Mutating a nanobody against a Kineococcus pyridoxamine 5'-phosphate oxidase-like protein

The target is a pyridoxamine 5'-phosphate oxidase-like protein from Kineococcus, possibly just one domain of it. The site spans two helical stretches, a pair of strands and the neighbouring loops, and mixes charged and hydrophobic side chains.

Target sequence: MGTAEEIGTAECKELLASRNLGVIAYTEHALPAIRTVNYVVDGDEVLIRTTADSIFARAVANATVALNVHVVDVDQRSGWSVTAVGRARLLPAEQSQALSGKLGTWAPEDSGQVLHLRLQKLTGRRMRAGAAQLAPDQELLLA

Starting nanobody: DVQLVESGGGLVQPGGSLRLSCAASESTFGLSIMAWYRQGPGEQRELVAVIDTRGNIDYADSVKGRFTISRDNAKNMVYLLMSNLRPEDTAVYYCNRLLRSPWGQGTQVTVSS

A model of the two together, with the target as the first chain:
Amino acid sequence: MGTAEEIGTAECKELLASRNLGVIAYTEHALPAIRTVNYVVDGDEVLIRTTADSIFARAVANATVALNVHVVDVDQRSGWSVTAVGRARLLPAEQSQALSGKLGTWAPEDSGQVLHLRLQKLTGRRMRAGAAQLAPDQELLLA
Amino acid sequence: DVQLVESGGGLVQPGGSLRLSCAASESTFGLSIMAWYRQGPGEQRELVAVIDTRGNIDYADSVKGRFTISRDNAKNMVYLLMSNLRPEDTAVYYCNRLLRSPWGQGTQVTVSS
Repeated sequence: MGTAEEIGTAECKELLASRNLGVIAYTEHALPAIRTVNYVVDGDEVLIRTTADSIFARAVANATVALNVHVVDVDQRSGWSVTAVGRARLLPAEQSQALSGKLGTWAPEDSGQVLHLRLQKLTGRRMRAGAAQLAPDQELLLA
Repeated sequence: DVQLVESGGGLVQPGGSLRLSCAASESTFGLSIMAWYRQGPGEQRELVAVIDTRGNIDYADSVKGRFTISRDNAKNMVYLLMSNLRPEDTAVYYCNRLLRSPWGQGTQVTVSS
């Protein structure tokens, strides 16, 4: 098992801003659910584009959710993981439409909605393999 | 709390060029999506250019190919290089975080012969 070090809040924000794909954990019909999302950091917030009136958008609107972003180097058995927890809300349709098509990592959707997630609790860990006795069942701790 | 100071506007002939600057005081500038807007006489403010934290850029169709947005995170600066200016580009130009208020005073660009 490798070692894990905490990442300070400022570095957590920078790492989050360095990627554009993450995994959001939420509750859907009283069950846990996970979804890969495209996101963009904007200051202390994260913007996630979604289809209007989707089951996902309805499940996360006004709910507490977690966004996880991580990078793994399998060969060096190292990586990092950042988790942001907070309350998500749908932006009003007029604000969501103004963002449509802006930020070229997203497919254009004329009527898409934008979820706003405030970065209220950030935790991060950096993992490095030790000078380890490698056994077949030992793996790096990943987020 | 955020101060945004636009500068670099002026009077220019058609076909000319100007470089607008925006100084921002916000400590999270490098993590903010920044944009240039403009408001012509009697018109509503329109989005002109956007640059995100990863350097992705988008432009309004009316300026694509003529305007270039850029940022310098070390100096907390955003720029708009405007080339081949036309009379219809006459407007007060504003910078801001995307879809945020309040607005600065803006900088006037006037294109006339």

Residues are numbered sequentially along each chain, with no antibody numbering scheme. All structures and outcomes here come from prediction, not measurement, and real binding may differ. Each mutant was made from and compared with the reference, meaning the best design up to that point.

1. R54K, in CDR2, ranked lower than the starting design. The arginine had hydrogen-bonded to the backbone of target S18 and lain against S18 and R19, whereas the lysine mutant could not be placed reliably. Lysine keeps the charge, so arginine's reach and flat, hydrogen-bonding guanidinium group probably mattered.

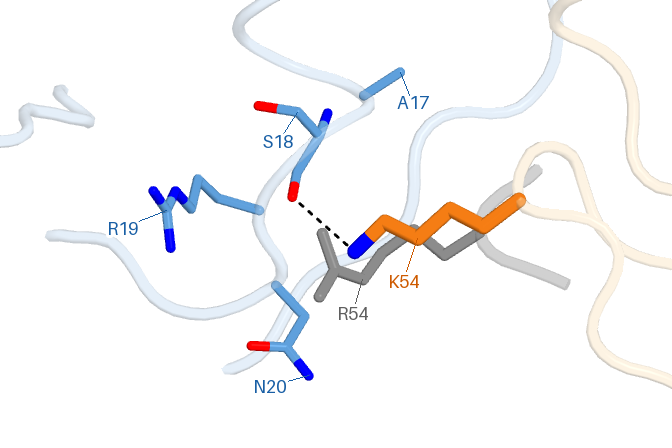
R54K beside target S18 and R19, with the old side chain in gray, the new one in orange and target residues in blue. Here and below, any dashes link polar atoms that lie close in one sampled model; a bond that most other predictions lack is treated as absent in the text.

2. L99F, in CDR3, came out ahead in the prediction and became the reference. The binder's leucine had touched target A98 and L99, and phenylalanine kept both while adding target Q95. The broader ring likely covered more of this helix face.

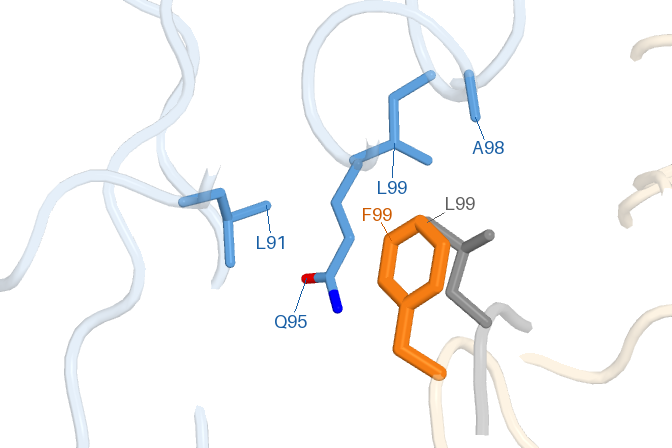
L99F with target Q95, A98 and L99.

3. I33L/D52T/R97S ranked far lower. In the reference, I33 of CDR1 rested on target V40 and D42 and hydrogen-bonded to D42 through its backbone, D52 of CDR2 touched V40, and R97 of CDR3 held D42 by a salt bridge and a bond to its backbone. The mutant had no dependable binding mode. Serine cannot replace that charge pair, but three simultaneous mutations left the blame unassigned.

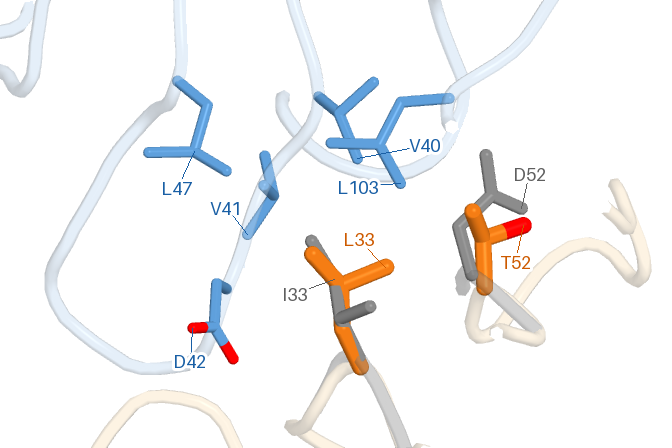
I33L and D52T near target V40, D42 and L103, with the mutant laid onto the earlier design's pose.

4. D52I/R97K/L98H came out behind, with an uncertain placement. It altered the binder's D52 contact with target V40, its R97 bonds to target D42 and its L98 contact with target L99. Lysine may be a poor substitute where arginine makes two interactions at once, although either of the other mutations could have been responsible.

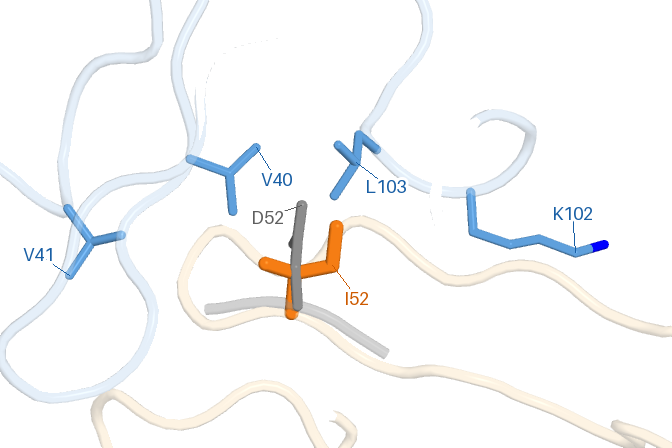
D52I near target V40 and L103.

5. F99L/R100S fell far behind in the prediction, and its position on the target was unresolved. It gave up the ring against the target's Q95–L99 helix, along with the salt bridges from binder R100 to target D42 and E45. Leucine had already ranked below phenylalanine, and leaving two acids without their arginine plausibly added to the cost.

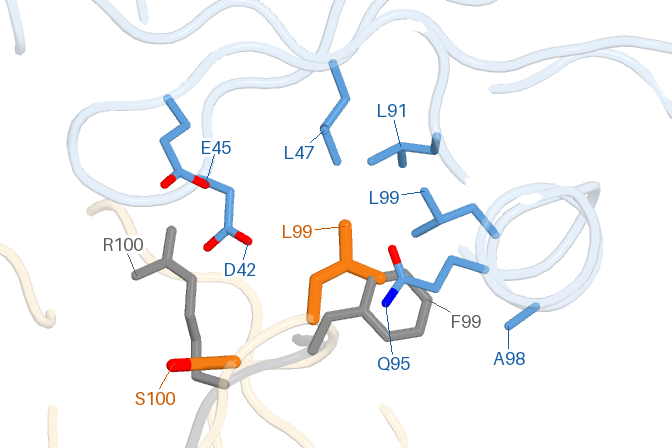
F99L and R100S with target D42, E45, Q95, A98 and L99.

6. D58Y/Y59L/F99L also ranked far lower. In CDR2, D58 had lain against target K102 and hydrogen-bonded to the backbone of L103 and G104, while Y59 only grazed K102. No trustworthy complex emerged. A bulky tyrosine may not fit the aspartate's place by that loop, but the loss of binder F99 confounded the comparison.

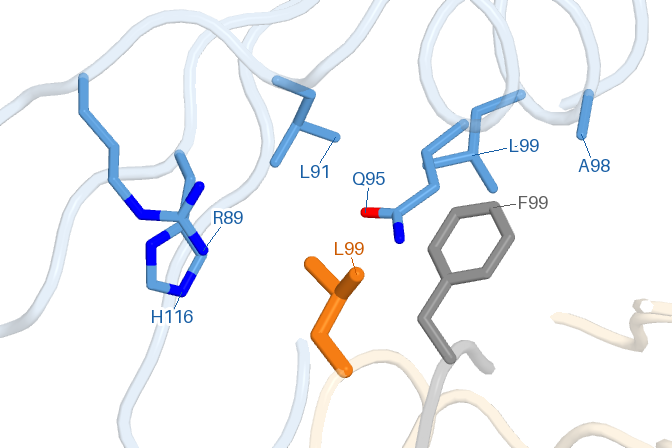
F99L facing target Q95, A98 and L99.

7. I33N alone came out far behind and left the docking uncertain. Asparagine could in principle keep the backbone hydrogen bond to target D42, but it puts a polar amide where isoleucine met target V40. This suggested a need for a hydrophobic side chain.

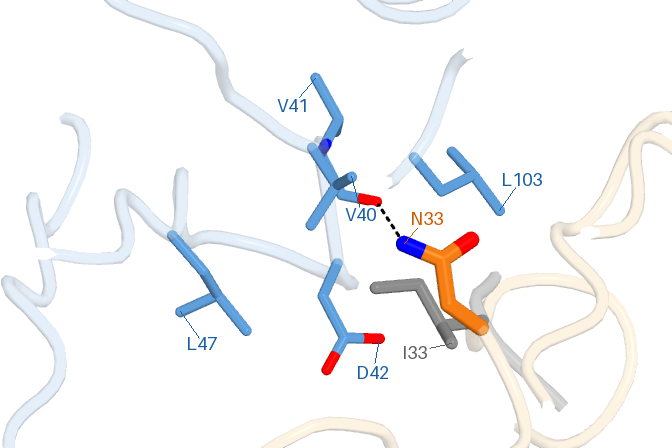
I33N next to target V40 and D42.

8. I33L ranked lower as well, though by less than I33N, and again had no reliable pose. Leucine matches isoleucine in size and hydrophobicity but branches one carbon further out. The fit against target V40 and D42 therefore seemed to depend on shape too.

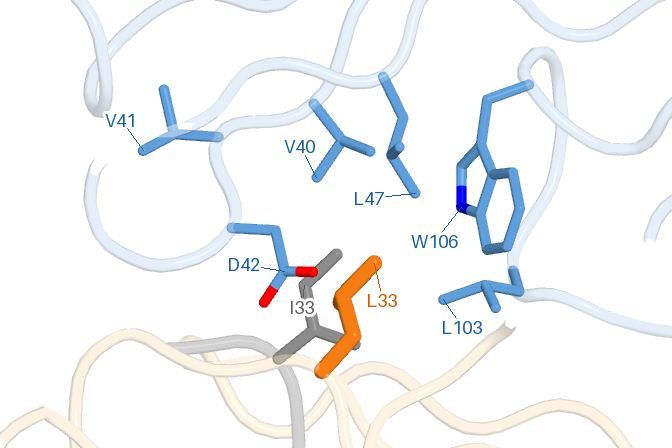
I33L next to target V40, D42 and L47.

9. With V50M, in CDR2, the design came out ahead and replaced the reference. Valine had reached only target L103, whereas methionine touched target L99, K102 and L103. Binder I33, D52 and N56 also gained contact with L103, while binder L98 lost target L99. The longer, flexible side chain probably filled space along this largely hydrophobic patch.

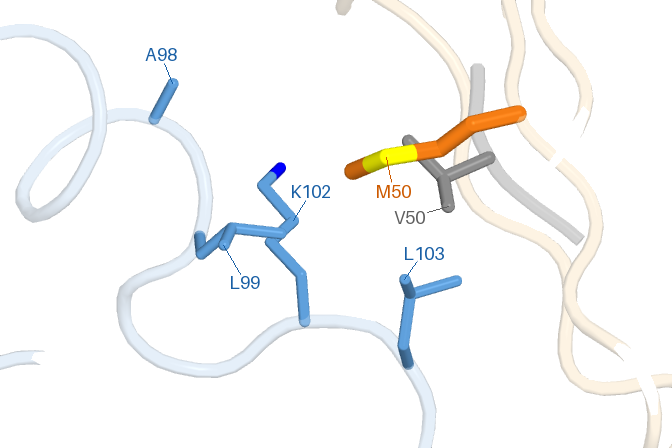
V50M among target L99, K102 and L103.

10. L31F, in CDR1, ranked about level and was not kept. Both residues touched target K13 and made a backbone-to-backbone hydrogen bond with G43. The ring additionally reached target E14 and A17, but that extra contact brought no clear gain.

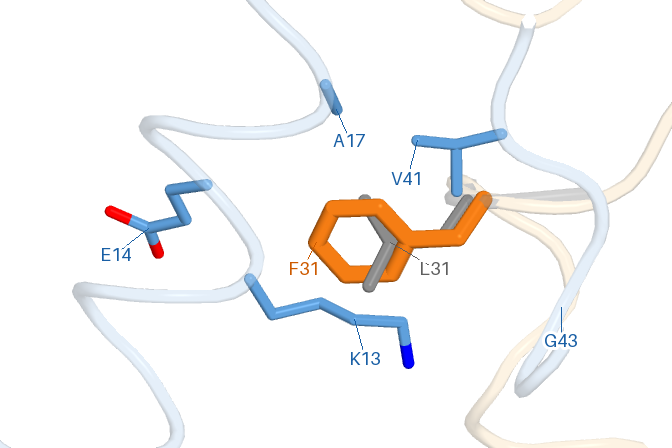
L31F with target K13, E14, A17 and G43.

11. D58N came out behind in the prediction. Asparagine stayed against target K102, but the hydrogen bond moved from the backbone of L103 to that of K102. Binder I33, D52 and N56 all lost target L103, although binder L98 regained target L99. The carboxylate may have held this loop in a better position, perhaps helped by the lysine's positive charge.

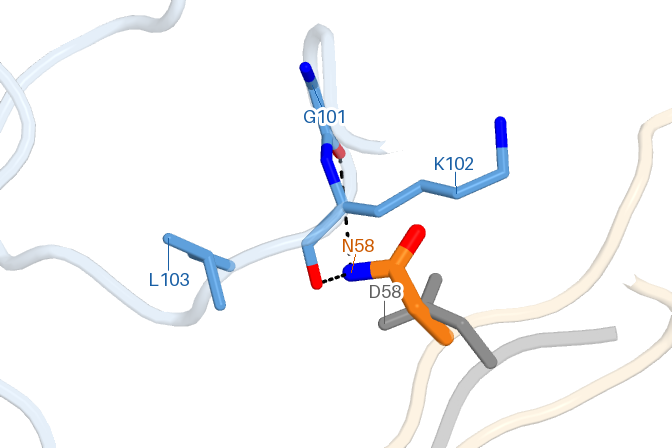
D58N beside target K102 and L103.

12. S32A/R54I/F99T ranked far lower, with no convincing pose. S32 in CDR1 had only brushed target D42 and G43, but R54 had lined the target's S18–N20 stretch and F99 had covered its Q95–L99 helix. Isoleucine cannot supply arginine's side-chain hydrogen bond, and threonine is much smaller than phenylalanine. Either loss may have contributed.

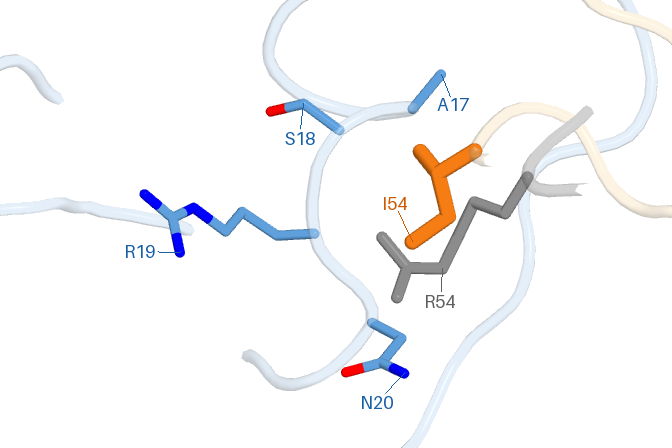
R54I beside target S18, R19 and N20.

13. L31F/T53N ranked higher and became the reference. F31 touched target K13, E14, A17 and G43 and kept its backbone bond. In CDR2, T53 had scarcely met target A17 and V41, whereas N53 hydrogen-bonded to the A17 backbone. Binder L98 also regained target L99. Since L31F alone had been neutral, the asparagine likely made the difference, by itself or together with the ring.

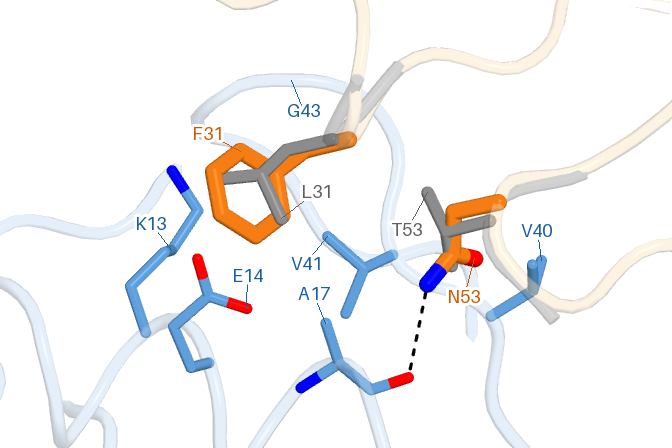
L31F and T53N around target K13, E14 and A17.

14. T28D/G30R/S32Y, all in CDR1, came out ahead and was carried forward as the reference. D28 exchanged threonine's contact with target G43 for a salt bridge to K13, though it sat near the like-charged target D44. R30 paired with target E14, where glycine had made no steady contact, and Y32 settled against G43. Binder F31 lost its packing on G43, and binder R54 its packing on S18. Matching the helix's charges is a plausible explanation, but no mutation was tested alone.

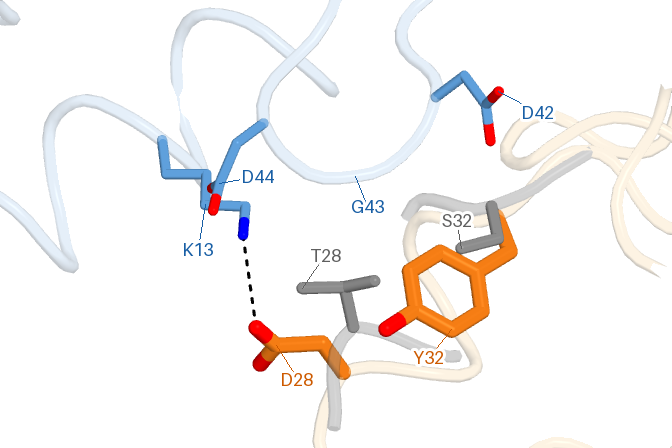
T28D and S32Y near target K13, G43 and D44.

15. F31L/N53T/N56F ranked lower. The two reversions removed the ring's contacts with target E14 and A17 and the hydrogen bond to A17, while F56 in CDR2 touched target G104 instead of L103. Binder D28 moved away from target K13 and D44, and binder I33 lost L103. The result was consistent with the earlier gain from F31 and N53, though N56F may have shared the blame.

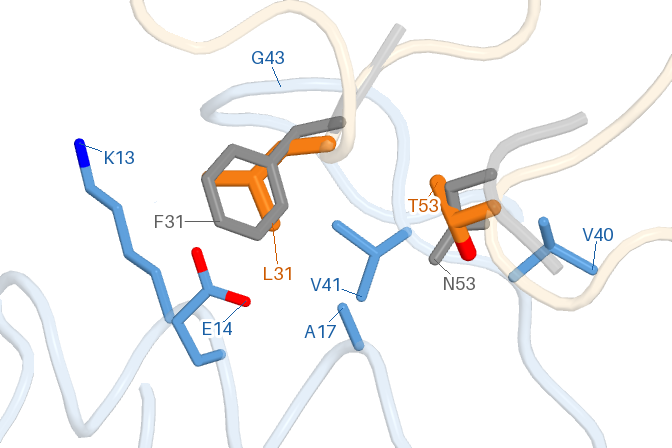
F31L and N53T around target K13, E14 and A17.

16. M50Y/I57W, both in CDR2, came out roughly even and was not adopted. Y50 kept target L103 and reached W106 but gave up target L99 and K102. W57 found no steady partner, where isoleucine had just grazed L103. Binder R100 gained a hydrogen bond to the target D42 backbone, while binder D28 left K13 and D44 and binder I33 left L103. These gains and losses may have cancelled.

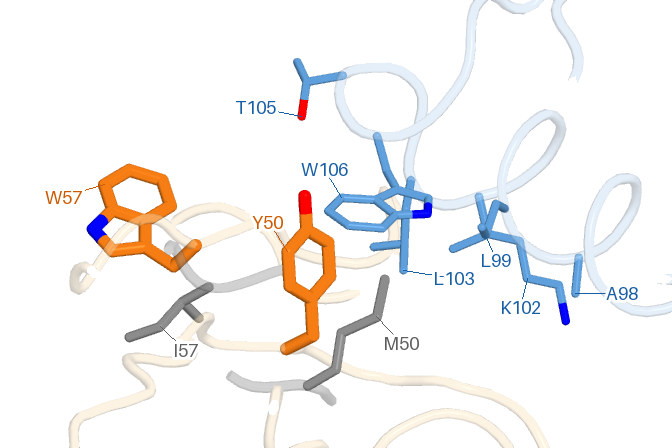
M50Y and I57W near target K102, L103 and W106.

17. N56G left the ranking essentially unchanged, and the reference stayed. Glycine lost the asparagine's contact with target L103, as did binder I33 and D52. Meanwhile binder R54 regained its packing on target S18, and binder D28 was no longer close to target D44. The asparagine side chain appeared dispensable.

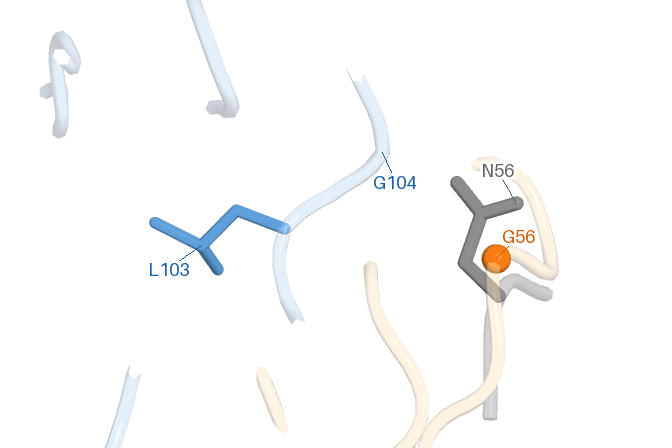
N56G beside target L103 and G104.

The best design overall was mutant 14, carrying T28D/G30R/L31F/S32Y/V50M/T53N/L99F. It ranked far higher than the start, and its interface was predicted with confidence.

Final sequence: DVQLVESGGGLVQPGGSLRLSCAASESDFRFYIMAWYRQGPGEQRELVAMIDNRGNIDYADSVKGRFTISRDNAKNMVYLLMSNLRPEDTAVYYCNRLFRSPWGQGTQVTVSS

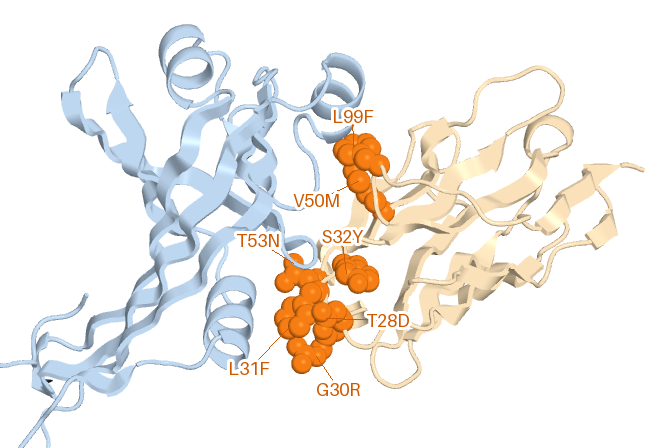
The final complex, with the target in pale blue, the binder in pale orange and the side chains that differ from the start as orange spheres.

On this target, the predictions favored well-fitted hydrophobic side chains at three binder positions: isoleucine at 33 against target V40 and D42, phenylalanine at 99 on the Q95–L99 helix, and methionine at 50 across target L99, K102 and L103. A tyrosine at 50 was tolerated alongside I57W.

Around these, they favored polar groups able to bond to the target's backbone: binder N53 to A17, R54 to S18 and D58 to L103. The best design also answered target D42 and E45 with binder R97 and R100, and target K13 and E14 with binder D28 and R30, alongside aromatic rings at 31 and 32. Support for those charge pairs came only from combined mutations.

The predictions argued against a polar residue at binder position 33, a smaller one at 99 and replacement of the CDR3 arginines. Even the conservative swaps I33L, R54K and D58N each ranked lower. Binder positions 56 and 57 looked more forgiving, but nothing tried there showed a predicted gain.